The target was a YheU family protein from Endozoicomonas.

Target sequence: MIIPYQELEKETLNNLIADFVSREGTDNGFDQDQESRIQQVMGLLKSGEVSIVFDPETGSVNIIPAKEAQQFESMIHHS

Starting minibinder sequence: SNERRRRRQEEEIREMAVAAAAAIAAGDKRVIRRLLLRHIIFRLNHPGDNRELFRLIRELSRALAA

All structures and outcomes described here were computed rather than measured, and remain plausible but unverified predictions.

Introducing p.His46Asn into the binder kept its predicted affinity about the same. Neither side chain at this loop position made steady contact with the target, which probably explained the indifference. The starting design remained the current lead.

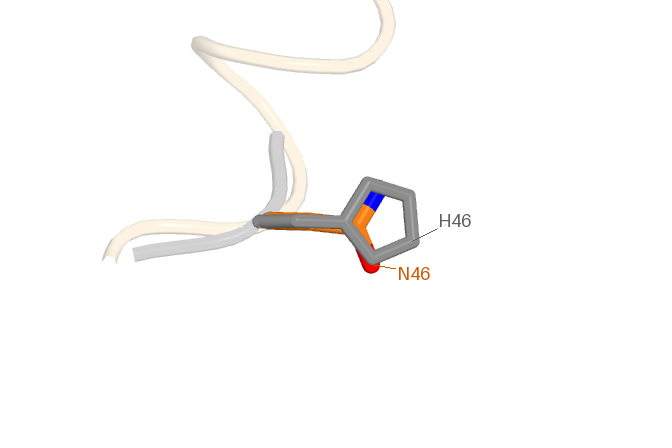
Close-up of p.His46Asn, with the old side chain gray and the new one orange; target residues, otherwise blue, are too distant to appear. In every panel, a dashed line is a polar contact in that particular model; the text goes by what most predictions agree on, which may be fewer bonds.

With p.Ile40Met/p.Ile41Lys/p.Leu64Tyr, the candidate was predicted to rank below the current lead. On binder helix 2, Ile40 had rested against target Ile3 and Phe54, and Ile41 against target Glu7, while Leu64 on helix 3 had no regular partner. The candidate could not be placed reliably. Replacing the branched isoleucines may have spoiled the fit, but no edit was isolated.

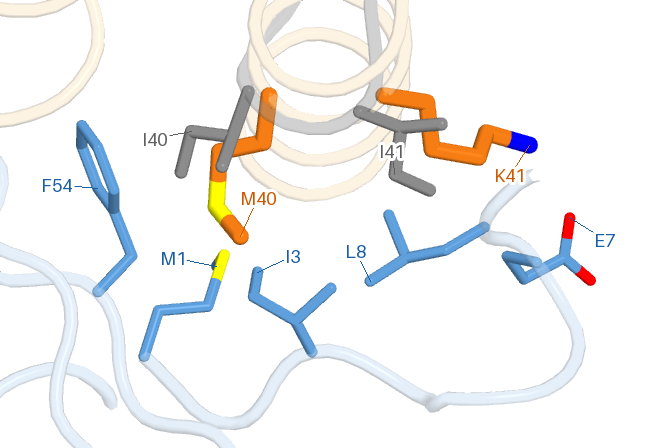
The p.Ile40Met/p.Ile41Lys edits overlaid on the earlier pose, with target Met1, Ile3, Glu7, Leu8 and Phe54.

For the p.Leu36Met/p.Leu44Trp/p.Ile57Asp variant, the modelled interface bound far worse. Binder Leu36 had touched target Met1, binder Leu44 had met target Leu8, and Ile57 on helix 3 had covered target Phe54 and Pro56. No dependable arrangement emerged afterwards. A charged aspartate facing nonpolar rings could have been costly, as could the bulky tryptophan or the flexible methionine.

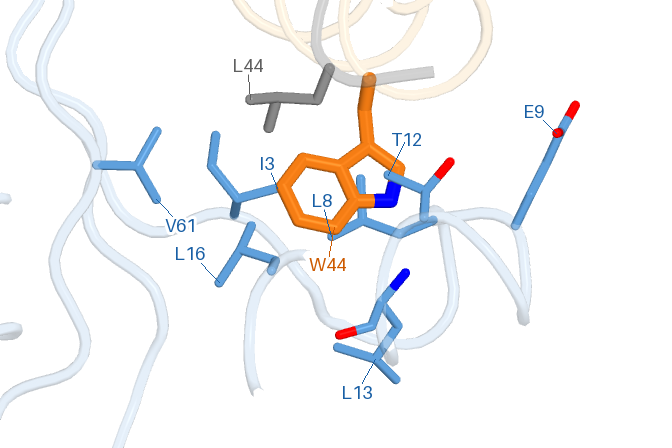
The p.Leu44Trp edit overlaid on the earlier pose, with target residues including Ile3, Leu8, Thr12 and Leu16.

Given p.Ile41Val/p.Leu44Ile, binding was expected to diminish. The original helix 2 residues had lain against target Glu7 and Leu8, respectively, and the candidate's position was uncertain. Both edits preserved nonpolar character, suggesting that length or branching mattered at one or both sites.

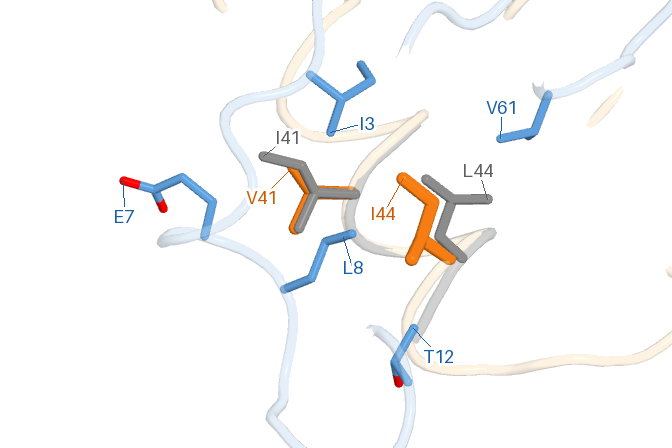
The p.Ile41Val/p.Leu44Ile edits overlaid on the earlier pose, with target Ile3, Glu7, Leu8, Thr12 and Val61.

Introducing p.Ile41Asn alone lowered the predicted affinity. Binder Ile41 had leaned on target Glu7, whereas the asparagine variant found no convincing placement. Although that neighbour was acidic, the site seemed to prefer a sizeable nonpolar side chain, which can lie along the carbon portion of a glutamate.

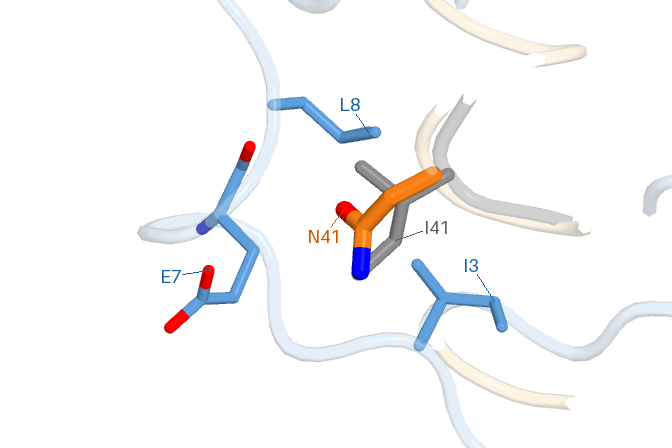
The p.Ile41Asn edit overlaid on the earlier pose, beside target Ile3, Glu7 and Leu8.

With p.Leu37Arg/p.Asn45Gln/p.Ser61Gly, the candidate ranked above the current lead in predicted binding, and all three edits were carried forward. On helix 2, Gln45 kept asparagine's hydrogen bond to the backbone of target Glu9 and lost the one to Thr12, but spread its packing from Glu9 to Leu8 and Thr12 as well. Binder Arg37 retained target Met1 while giving up Ile3 and Pro4. On helix 3, Gly61 only grazed target Pro56, where serine had packed, and binder Leu36 now reached that proline. The longer glutamine and the space left by glycine may have allowed closer seating, though their shares could not be separated here.

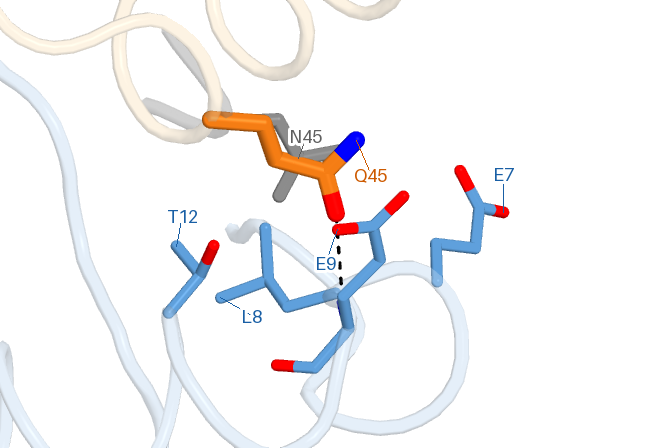
Close-up of p.Asn45Gln with target Glu7, Leu8, Glu9 and Thr12.

For the p.Phe54Arg/p.Leu64Tyr variant, computed binding was far worse. On helix 3, binder Phe54 had lain over target Thr58 and Gly59, but arginine found no lasting contact. Binder Tyr64 settled against target Ile76, which leucine had only brushed. Elsewhere, binder Leu36 and Ile57 lost target Pro56, and binder Leu44 lost target Phe54. Together the edits may have shifted the binder away from its central contacts.

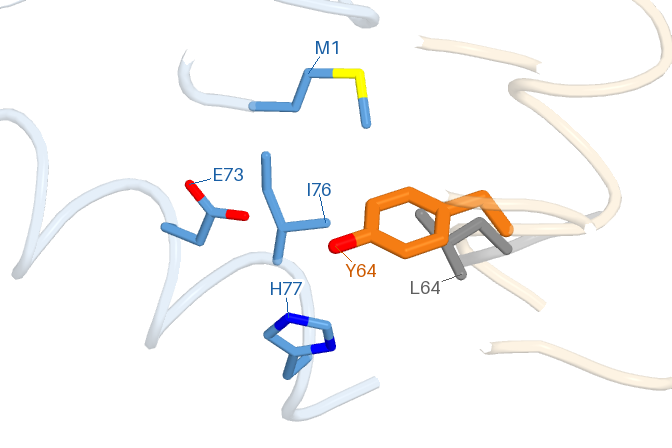
Close-up of p.Leu64Tyr with target Met1, Glu73, Ile76 and His77.

Given p.Arg33Glu, expected binding was essentially unaltered, and the edit was not kept. Arg33 on helix 2 had touched target Met1 and formed a salt bridge with target Glu73. Glutamate instead put a negative charge near that same acid. Tolerance of this reversal suggested that the salt bridge contributed little.

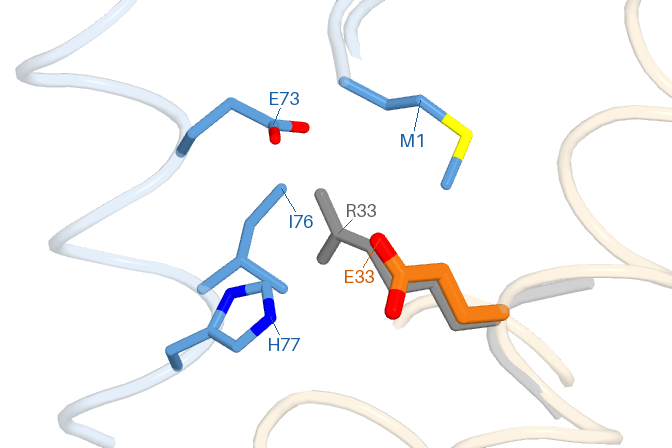
Close-up of p.Arg33Glu with target Met1, Glu73, Ile76 and His77.

Introducing p.Leu36Met/p.Leu44Tyr/p.Phe54Gln sharply lowered the predicted affinity. In the current lead, binder Leu36 had engaged target Met1 and Pro56, binder Leu44 had bridged target Leu8 and Phe54, and binder Phe54 had covered target Thr58 and Gly59. The new complex was too uncertain for contacts to be assigned. Reshaping so much nonpolar surface probably disrupted packing, without showing which edit mattered most.

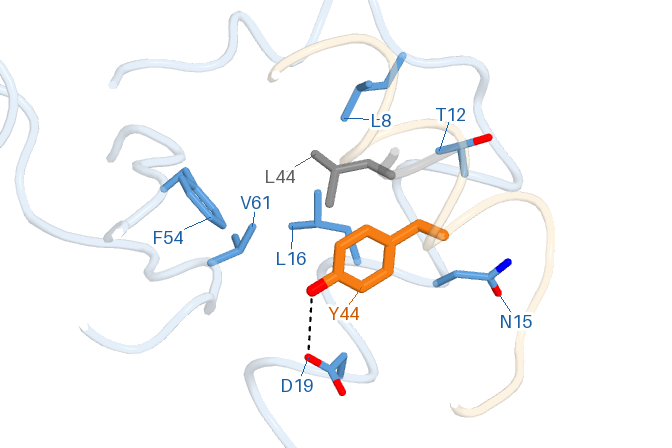
Close-up of p.Leu44Tyr with target residues including Leu8, Thr12, Leu16 and Phe54.

With p.Ile57Met, the binder was predicted to rank far below the current lead. Binder Ile57 had sat against target Phe54 and Pro56, and this edit alone left the binding geometry unresolved. Methionine is also nonpolar, but longer and more flexible, so the patch appeared to need isoleucine's compact, branched shape.

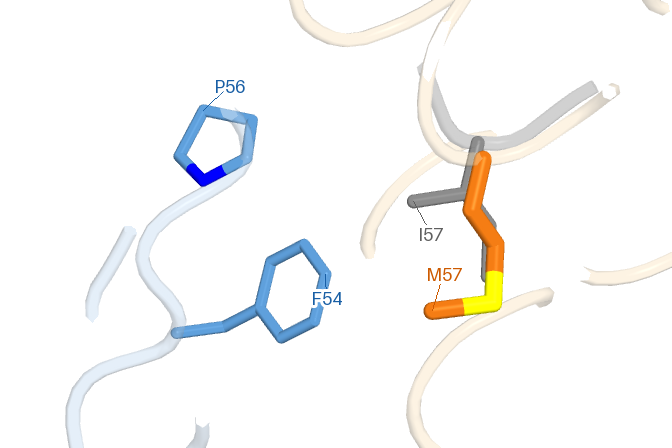
Close-up of p.Ile57Met with target Phe54 and Pro56.

For the p.His39Tyr variant, the modelled interface bound better, and this candidate became the current lead. Neither histidine nor tyrosine at this helix 2 position touched the target consistently, so the contacts did not explain the gain. An effect on the binder's own fold was one possibility.

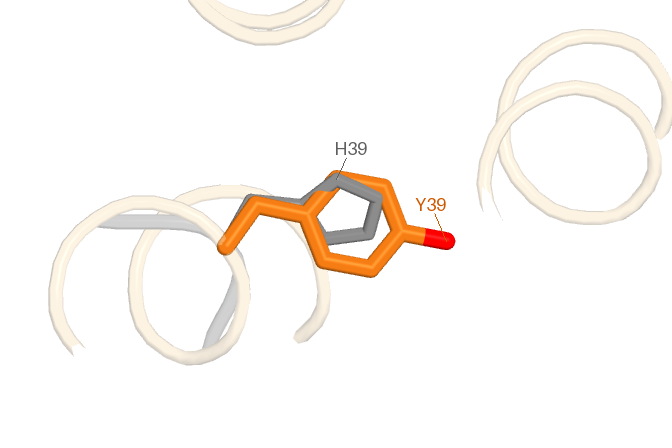
Close-up of p.His39Tyr, with no target residue near enough to be drawn.

Given p.Leu36Phe/p.Arg37Leu/p.Gln45Thr, binding was expected to be greatly diminished. Binder Leu36 and Arg37 had shared target Met1, with Leu36 also on target Pro56, while binder Gln45 had spanned target Leu8, Glu9 and Thr12. No trustworthy placement remained. Phenylalanine may have crowded its site, and threonine may have been too short to reach the Glu9 backbone. The effect of restoring leucine at binder position 37 could not be separated from these.

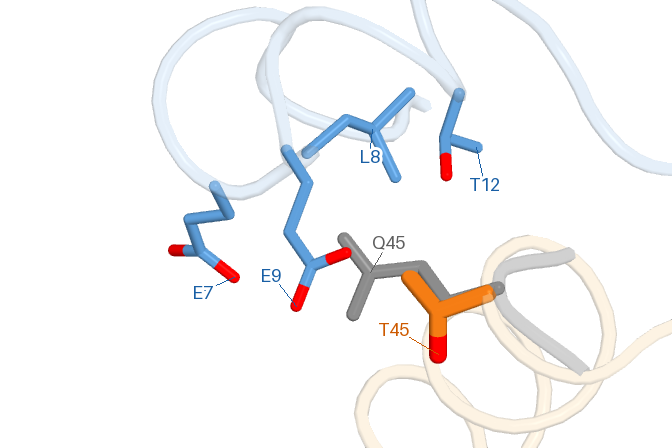
The p.Gln45Thr edit overlaid on the earlier pose, with target Glu7, Leu8, Glu9 and Thr12.

Introducing p.Leu36Met by itself greatly lowered the computed affinity. Methionine still touched target Met1 and Pro56, as leucine had, but losses appeared elsewhere. Binder Leu44, Ile57 and Arg58 no longer packed against target Phe54, Pro56 and Glu57, respectively. Leucine's shape therefore seemed to help seat both helices, and this edit may have contributed to the earlier setbacks that included it.

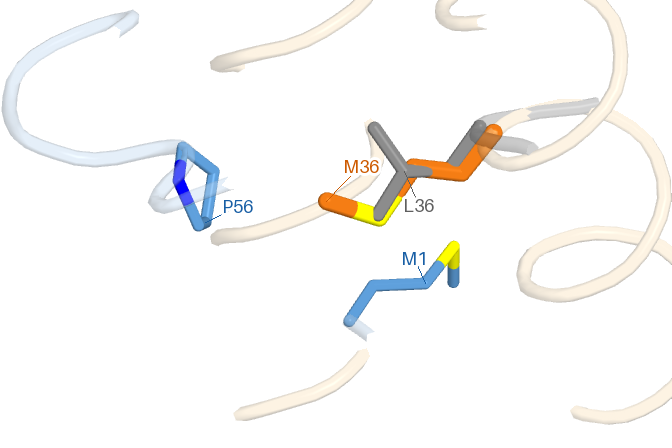
Close-up of p.Leu36Met with target Met1 and Pro56.

With p.Gln45Asn, the candidate fell below the current lead in predicted binding. The restored asparagine kept its packing and backbone hydrogen bond with target Glu9 and regained the hydrogen bond to target Thr12, but gave up glutamine's packing against Leu8 and Thr12. This reversal isolated a benefit of Gln45, whose broader contact apparently outweighed the extra hydrogen bond.

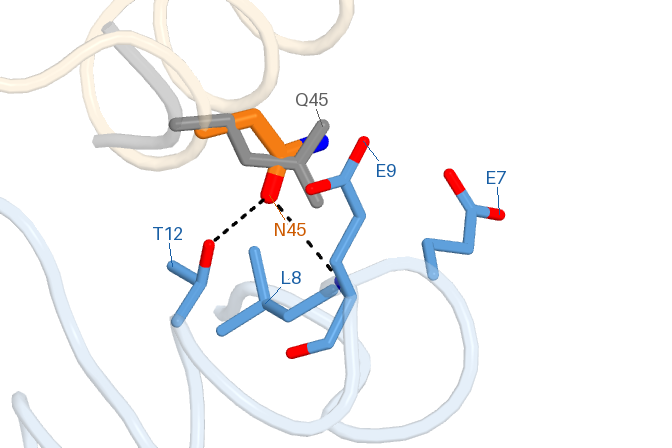
Close-up of p.Gln45Asn with target Glu7, Leu8, Glu9 and Thr12.

For the p.Val18Glu variant, the modelled interface bound about as well as before, and the current lead stayed. Neither residue at this helix 1 position engaged the target steadily, which probably let the added charge pass with little effect.

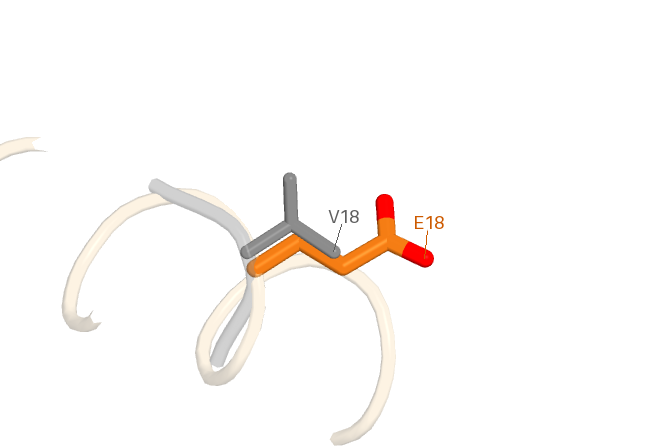
Close-up of p.Val18Glu, with no target residue within drawing distance.

Given p.Arg43His/p.Phe54Arg, expected binding improved, and both edits were kept. On helix 2, Arg43 had no persistent contact in the current lead, whereas His43 rested against target Phe54. Binder Arg54 only skimmed target Glu57, Thr58 and Gly59, giving up phenylalanine's packing, and binder Arg58 lost its salt bridge to target Glu57. Contact between the histidine and the target's aromatic residue may have outweighed these losses. Since p.Phe54Arg had also appeared in a far worse candidate alongside p.Leu64Tyr, the accompanying changes seemed decisive, although neither of the present edits was tested alone.

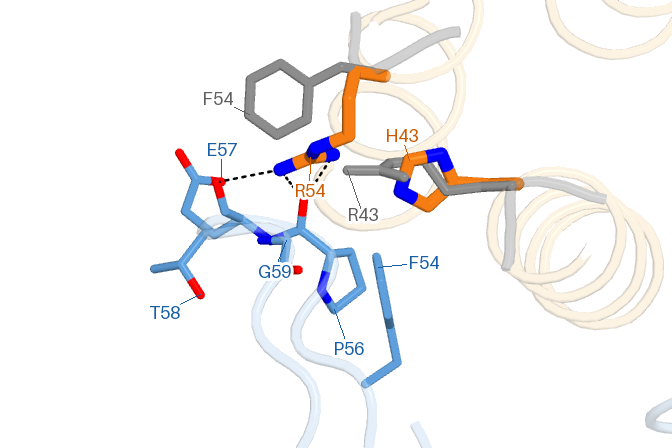
Close-up of p.Arg43His/p.Phe54Arg with target Phe54, Pro56, Glu57, Thr58 and Gly59.

This last candidate was the best overall, with a confidently modelled interface and predicted binding far better than that of the starting design. It carried p.Leu37Arg/p.His39Tyr/p.Arg43His/p.Asn45Gln/p.Phe54Arg/p.Ser61Gly.

Final sequence: SNERRRRRQEEEIREMAVAAAAAIAAGDKRVIRRLLRRYIIFHLQHPGDNRELRRLIRELGRALAA

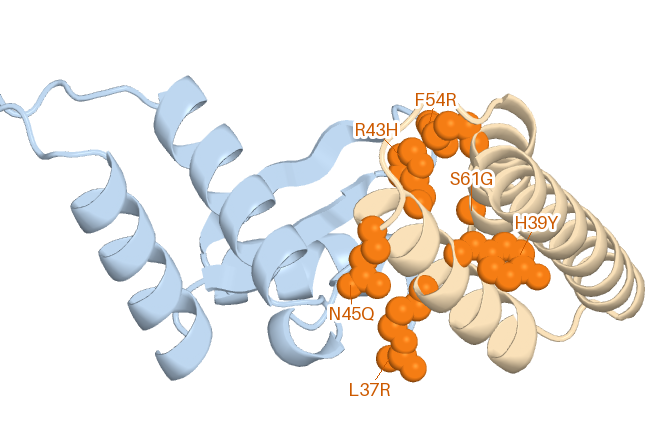
The whole final complex, with the target pale blue, the binder pale orange and side chains that differ from the start as orange spheres.

Overall, the predictions favored closely fitted nonpolar side chains on binder helices 2 and 3, covering target Met1, Ile3, Leu8, Phe54 and Pro56. Single edits supported leucine at binder position 36 and isoleucine at 41 and 57, while the case for Ile40 and Leu44 rested on their contacts and on combined edits. Position 45 favored glutamine, long enough to pack broadly while hydrogen bonding to the backbone of target Glu9. Binder Tyr39 helped without steady contact, and Arg37, His43, Arg54 and Gly61 were favored only as parts of combinations.

Binder Arg37 and Arg62 formed salt bridges with target Glu7 and Glu57 in the final model, but other salt bridges had been lost without a net penalty, so shape appeared to matter more than charge pairing. The predictions argued against methionine at binder positions 36 and 57, asparagine at 41 and 45 and, less directly, large aromatic residues at 36, 44 and 64.